# Stepwise replacements in an antibody Fv against a CBS domain-containing protein

The target is a CBS domain-containing protein from Eubacteriales.

Target sequence: MEVWHLMSPGAVTVGPEESVARAARLMERHGVGALPVCDREGRVKGILTDRDVAVRCVALGESPEETAVGQIMSRHVLTIPPGADARQAAQFMAQGQVRRLPVVEDGVLQGVISLGDVARCQACHLETLRALEEICREGAPGEG

Starting Fv, with heavy chain (HC) and light chain (LC) each numbered sequentially: VH: EVQLVESGGGLVQPGGSLRLSCAASGYTDSLLSMNWVRQAPGKGLEWMGWISSEVNAIIYADSVKGRFTFSLDTSKSTAYLQMNSLRAEDTAVYYCARRGLIFTFAYWGQGTLVTVSS VL: DIQMTQSPSSLSASVGDRVTITCKASQNIGRYLAWYQQKPGKAPKALIYSASLLHSGVPYRFSGSGSGTDFTLTISSLQPEDFATYYCQQVGPYTGTFGQGTKVEIK

Folding the sequences together gives this model.
Amino acid sequence: MEVWHLMSPGAVTVGPEESVARAARLMERHGVGALPVCDREGRVKGILTDRDVAVRCVALGESPEETAVGQIMSRHVLTIPPGADARQAAQFMAQGQVRRLPVVEDGVLQGVISLGDVARCQACHLETLRALEEICREGAPGEG
Amino acid sequence: EVQLVESGGGLVQPGGSLRLSCAASGYTDSLLSMNWVRQAPGKGLEWMGWISSEVNAIIYADSVKGRFTFSLDTSKSTAYLQMNSLRAEDTAVYYCARRGLIFTFAYWGQGTLVTVSS
Amino acid sequence: DIQMTQSPSSLSASVGDRVTITCKASQNIGRYLAWYQQKPGKAPKALIYSASLLHSGVPYRFSGSGSGTDFTLTISSLQPEDFATYYCQQVGPYTGTFGQGTKVEIK
């Protein structure tokens, strides 16, 4: 089962010039912990996580309204091509301890695949379970 | 700005060979994939296939399988279409095209004409 | 393989008319459908991606609808510059099958 069959085409994204405050509102509105950072043509420039907002903006006393996403985003983005095996997506999620991966071809965002999307593939259940174990190892929700 | 420029078209006799080039510019990374599309005079668009070095895959449409070969030279940001055993029905404008959002062909070259005639 | 069938093959219409072009896929393709405009002697230009989303710079008089097997391109008020041939295409990482095209002529 290939990634593009399971992914959500398109995604909620933010531009690198937009404020961290707007990015945080998009995360809240759409219930996501990470946003791909893209230009107007959909080219992926980075990823912004709720952890980045907390650690690289709020913890340093910087204003989310006056800080651009590009200033604090991660430029190393773990991504997967649309033709890759969905089990590899689960393996990447485990390795990166993330629940979602941008699906990218030639630098252009095509969609987003989540661990829940991979779980719809019965052949991927072992890899899904292993990814869930790795994601939960040190960051289980409700432990803070 | 992304640009694609085809070259190498011309007049060739049946049974002959021709190599087309598609030079890509405006990318920050190496060229990773390319689609080829042709259009016979007065006819519709025909997707010929796709090559990707990213996933190490080549897909040929049935109409060109066995006679045509796609390749990429990432160091030159150029895709190639090698055409062998050409027939009159291969007469067409040949385009290279690259995907934008949701696999849509957002970037096209201007096309290069191949005429197969005695 | 999937076949993409457009209707009509050609049409004539007046400036200001509402024009509708249909495209049928032989199998369910979800929303993986694009629409293109091609003027004589030019490369195709993307109009619609993901069945209904406007490509950058495309006038709002163009709209797309449908999912699964039946798709429609609509021009709400035809303009003289809309004289062209229109193609639907099944898209995906390994596919790119075009419909046969619809020629739109201005009366």

Every structure and change in binding described here is computed, and none is measured.

## 1. HC S33->K

HC S33, in CDR-H1, hydrogen-bonds to target D106. Its replacement with lysine is predicted to be severely damaging, and the starting design remains the parent. The variant cannot be placed reliably on the target. Lysine could in principle pair with aspartate, but it may be too long for this site.

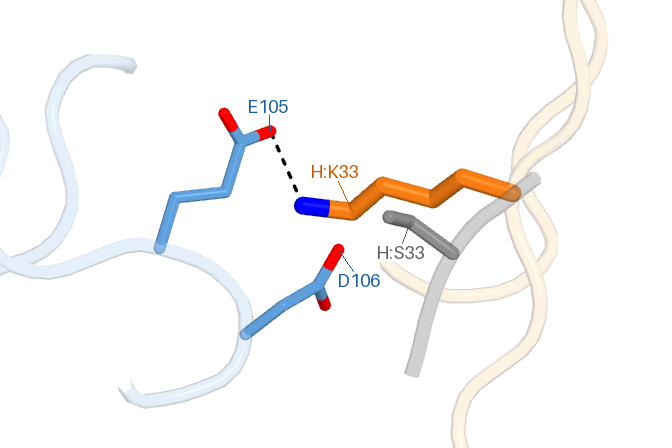
HC S33->K, with the old side chain in gray, the new one in orange and target E105 and D106 in blue. Dashes in these pictures mark polar contacts in a single prediction; the text follows the consensus of the predictions, so the two can differ.

## 2. HC I102->Q

In CDR-H3, HC I102 rests against target P9 and Q110 and makes a backbone hydrogen bond to the latter. Glutamine scores above the parent and is carried forward.

HC Q102 keeps that bond and the proline contact, and adds hydrogen bonds to the backbone of target P9 and Q110. Its amide probably satisfies polar groups that isoleucine can only cover. Elsewhere, HC Y107 gains a hydrogen bond to target E41, and HC R98 comes near the similarly charged target R43.

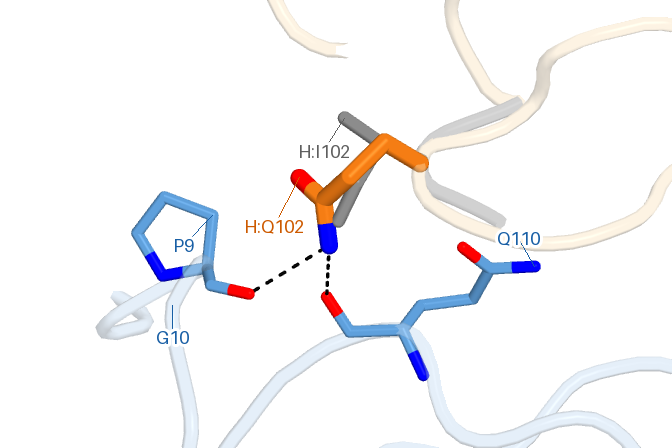
HC I102->Q beside target P9, G10 and Q110.

## 3. HC L32->I

HC L32, in CDR-H1, lies against target D106 and forms a backbone hydrogen bond with it. Isoleucine is predicted to be tolerated without a gain, so the parent stays.

HC I32 still touches the aspartate but lacks the bond. HC S33 now also leans on target D106, while LC Y94 loses its packing against target E2. These small shifts may offset one another.

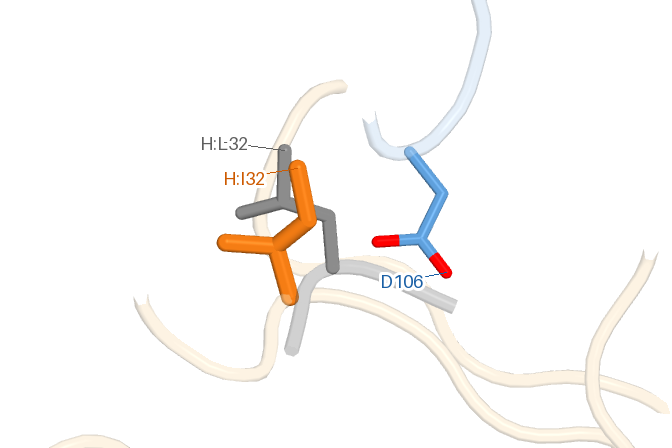
HC L32->I next to target D106.

## 4. HC Q102->I and T104->S

Both positions lie in CDR-H3. HC Q102 bonds to the backbone of target P9 and Q110, while HC T104 has no lasting target contact. The pair is predicted to diminish binding and is dropped.

Isoleucine again offers packing in place of the side-chain hydrogen bonds, and HC S104 stays clear of the target. HC L32 loses its packing against target D106, and LC Y94 its bond to the backbone of target G83. Given step 2, the missing amide is the likely cause, though the serine's effect is not separated.

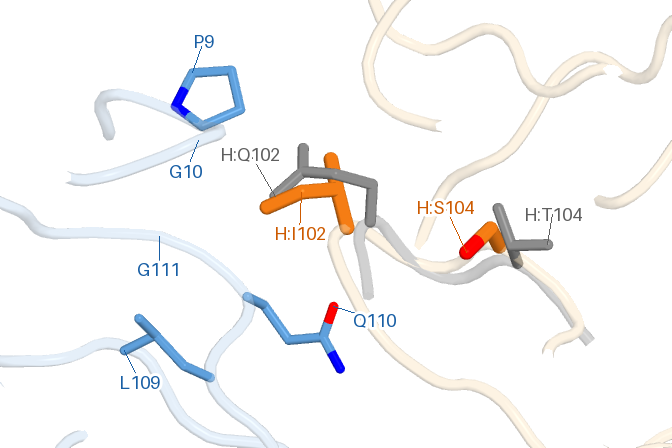
HC Q102->I and T104->S with target P9, G10 and Q110.

## 5. HC I58->T

HC I58, in CDR-H2, has no consistent contact with the target. Threonine scores about level with the parent and is not adopted. It makes no steady contact either, which may explain why a smaller, more polar side chain matters little here.

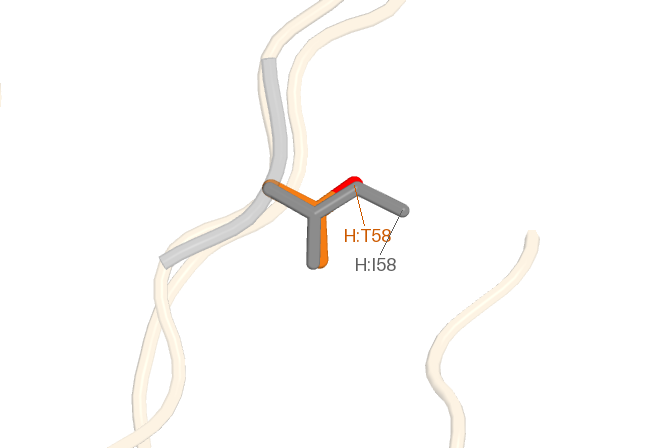
HC I58->T, with no target residue near enough to draw.

## 6. HC F103->W and T104->S

HC F103, in CDR-H3, nestles among target M7, P82 and Q110, with a backbone hydrogen bond to the last. HC T104 has no regular target partner. The double replacement is predicted to be advantageous and becomes the parent.

HC W103 keeps these contacts, reaches target W4 and hydrogen-bonds to target E105, while HC S104 remains unengaged. HC Q102 loses its packing against target P9, and LC Y94 its bond to the backbone of target G83. The larger indole ring and its NH donor plausibly explain the gain, but a contribution from serine cannot be excluded.

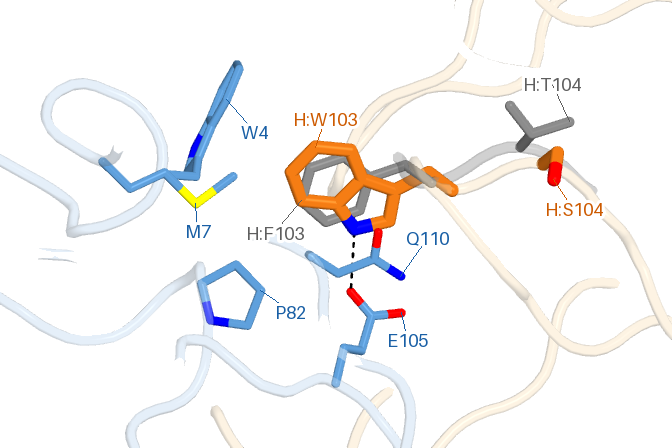
HC F103->W and T104->S with target W4, M7, P82, E105 and Q110.

## 7. HC V55->L

HC V55, in CDR-H2, touches target P81. Leucine leaves predicted binding essentially unchanged, and the parent keeps valine. The longer side chain also reaches target G83, but extra contact with this loop apparently adds little.

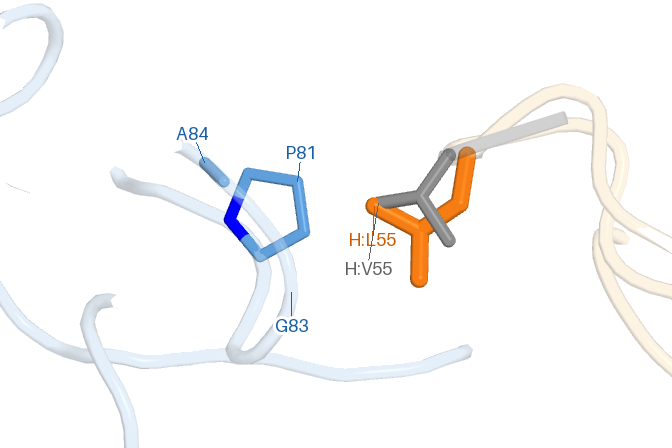
HC V55->L near target P81, G83 and A84.

## 8. HC E54->L

HC E54, also in CDR-H2, hydrogen-bonds to the backbone of target D106. The leucine variant scores below the parent and is set aside.

HC L54 lies against target P81 instead, and HC Y107 gains a hydrogen bond to target R43. A hydrocarbon side chain cannot reproduce the glutamate's bond, and the new contacts seem not to repay its loss.

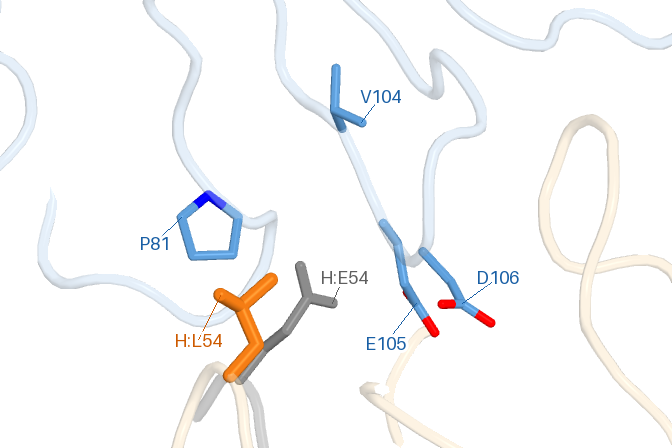
HC E54->L with target P81, V104, E105 and D106.

## 9. HC R99->K and Q102->I

In CDR-H3, HC R99 forms a salt bridge with target E105, and HC Q102 bonds to the backbone of target P9 and Q110. Together the replacements are predicted to diminish binding sharply, and neither is kept.

Lysine preserves the salt bridge, while isoleucine trades the amide's bonds for packing. HC Y107 loses its bond to target E41, and LC Y32 gains contact with target P9. Losing glutamine probably accounts for part of the drop. Lysine may also be a poor substitute for arginine's broad guanidinium group, but it is not tested alone.

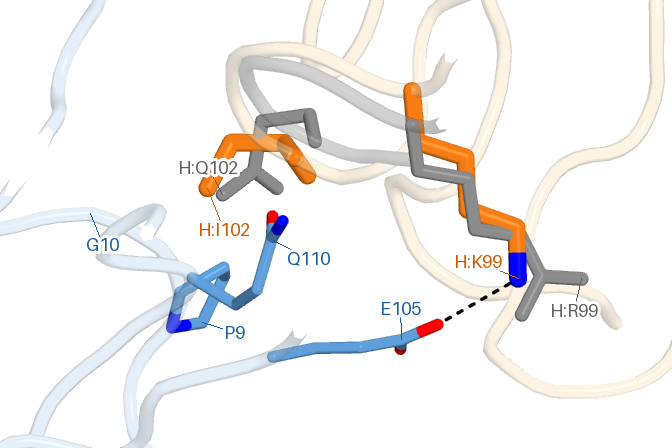
HC R99->K and Q102->I with target P9, G10, E105 and Q110.

## 10. HC M34->A

HC M34, in CDR-H1, makes no sustained contact with the target. Alanine is predicted to boost binding and joins the parent.

HC A34 does not engage the target either, so its own contacts do not explain the result. Elsewhere, HC W50 gains a hydrogen bond to target E105, and HC S33 loses its bond to target D106. The smaller side chain may let neighbouring residues settle differently.

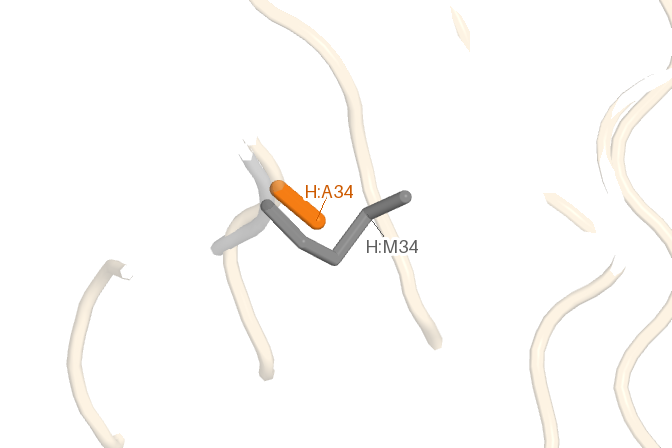
HC M34->A, with no target residue close enough to show.

## 11. HC W103->L

HC W103 extends from CDR-H3 across target W4, M7, P82 and Q110, and hydrogen-bonds to target E105. Leucine scores far below the parent, so tryptophan stays.

HC L103 touches only target E105 and Q110, keeping the backbone bond to the latter. HC E54 now sits near the like charges of target E105 and D106, and HC L32, E54 and V55 each lose contact of some kind. Leucine is probably too small to span the nonpolar patch, and its side chain cannot donate a hydrogen bond.

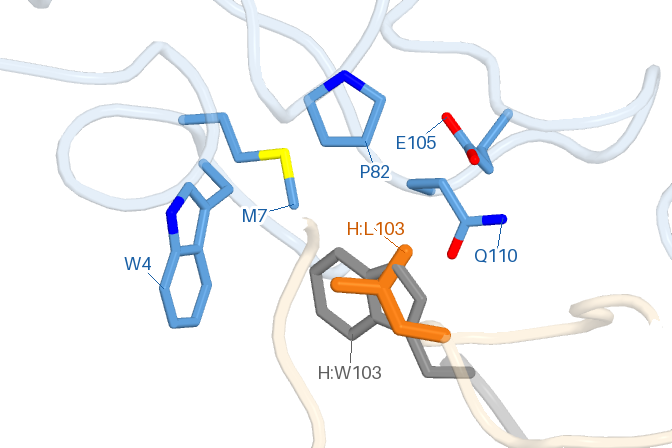
HC W103->L among target W4, M7, P82, E105 and Q110.

## 12. HC R99->E and Q102->I

In the parent's CDR-H3, HC R99 pairs with target E105, and HC Q102 bonds to the backbone of target P9 and Q110. This combination is predicted to be highly damaging and is discarded.

No dependable bound arrangement emerges, so there are no new contacts to read. Glutamate would likely repel target E105, compounding the loss of the amide, though the two effects are not separated.

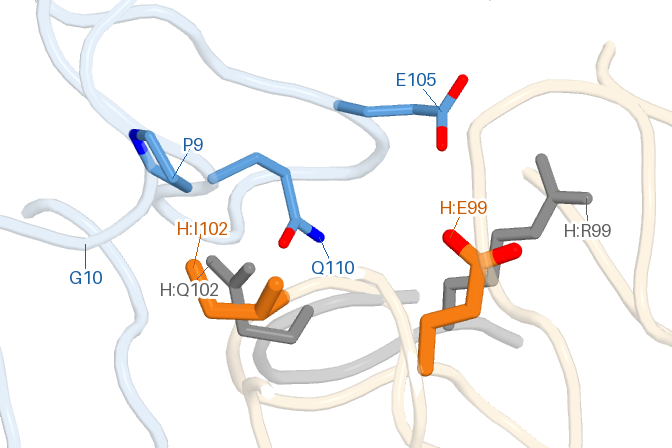
HC R99->E and Q102->I with target P9, G10, E105 and Q110.

## 13. HC L32->V and L101->Y

HC L32, in CDR-H1, meets target D106 through packing and a backbone hydrogen bond. HC L101, in CDR-H3, rests on target E41 and G42. The variant scores far below the parent, which is retained.

HC V32 keeps only the packing. HC Y101 covers target R40, E41 and G42 and bonds to the backbone of target R40 and G42. Other contacts also appear, but CDR-H2 loses interactions with target E105, P81 and G83. The bulkier tyrosine may shift the Fv, or valine may support CDR-H1 less well, and neither can be singled out.

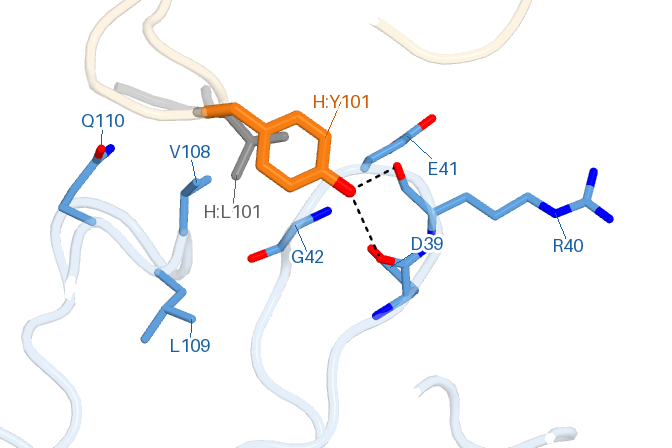
HC L101->Y beside target R40, E41 and G42.

## 14. HC S30->G and W103->F

HC S30, in CDR-H1, only grazes target D106. HC W103, in CDR-H3, contacts target W4, M7, P82, E105 and Q110. The pair is predicted to be damaging and is not carried forward.

HC G30 has no steady contact, and HC F103 holds target M7, P82 and Q110 but misses W4 and E105. HC W50 also loses its bond to target E105, while contacts around target D106 rearrange. Loss of the indole is a likely cause, consistent with steps 6 and 11, although glycine could also loosen CDR-H1.

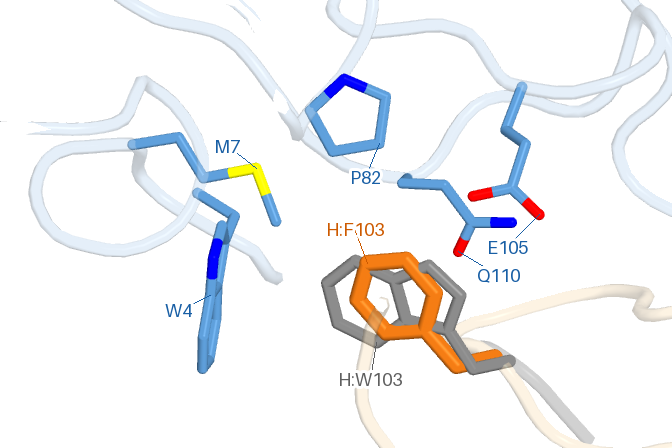
HC W103->F among target W4, M7, P82, E105 and Q110.

## 15. HC G100->L

HC G100, in CDR-H3, makes a backbone hydrogen bond to target Q110. Leucine is predicted to diminish binding greatly, and glycine remains.

HC L100 keeps the bond and touches target E41 and V108. Despite some gains elsewhere, HC L32 and W50 lose their bonds to target D106 and E105, and HC E54 slips off target P81. A bulky side chain may crowd the interface or disfavor a loop shape that glycine allows.

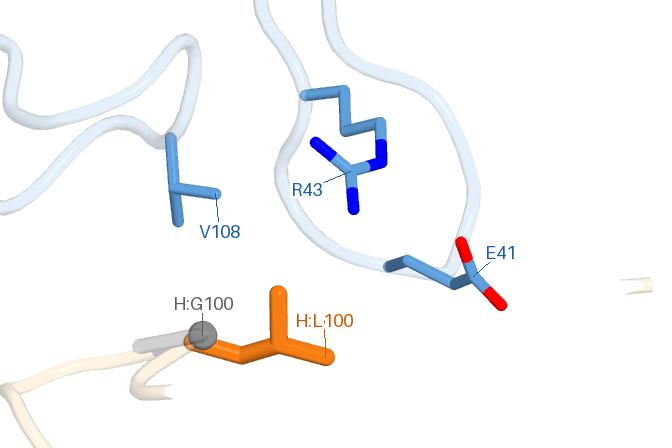
HC G100->L near target E41, R43 and V108.

## The resulting design

The best design is the parent established in step 10, carrying HC M34->A, I102->Q, F103->W and T104->S. It scores far above the start, and its interface is predicted with confidence.

Final sequence: VH: EVQLVESGGGLVQPGGSLRLSCAASGYTDSLLSANWVRQAPGKGLEWMGWISSEVNAIIYADSVKGRFTFSLDTSKSTAYLQMNSLRAEDTAVYYCARRGLQWSFAYWGQGTLVTVSS VL: DIQMTQSPSSLSASVGDRVTITCKASQNIGRYLAWYQQKPGKAPKALIYSASLLHSGVPYRFSGSGSGTDFTLTISSLQPEDFATYYCQQVGPYTGTFGQGTKVEIK

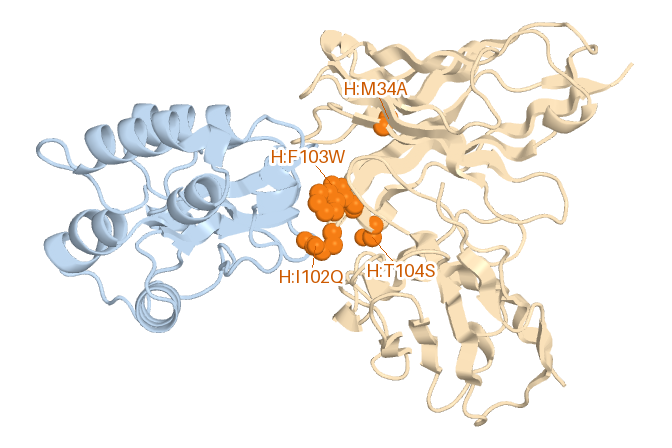
The final complex, with the target in pale blue, the Fv in pale orange and the side chains that differ from the start as orange spheres.

## What this target wants from a binder

The predictions favor an interface built around CDR-H3, where HC G100, Q102 and W103 make backbone hydrogen bonds to target Q110. At HC 102, they prefer an amide that can bond to the backbone of target P9 and Q110. At HC 103, the best designs have tryptophan, which spans target W4, M7 and P82 and bonds to target E105. HC 100 fares much better as glycine than as leucine.

Target E105 and D106 form salt bridges with HC R99 and R98, respectively, supported by hydrogen bonds from HC L32, W50 and E54. Keeping both arginines looks prudent, though HC R98 is never varied and HC R99 never alone. HC L101 and Y107 cover the loop around target E41, while LC P93 and Y94 meet target W4 and E2. Away from direct contact, alanine is favored over methionine at HC 34.

The predictions argue against lysine at HC 33, leucine at HC 54, 100 or 103, and probably an acid facing target E105. Modest replacements at HC 32, 55 and 58 are tolerated when made singly, without benefit. Added contacts alone are a poor guide, since several variants gain them, lose others and score far lower.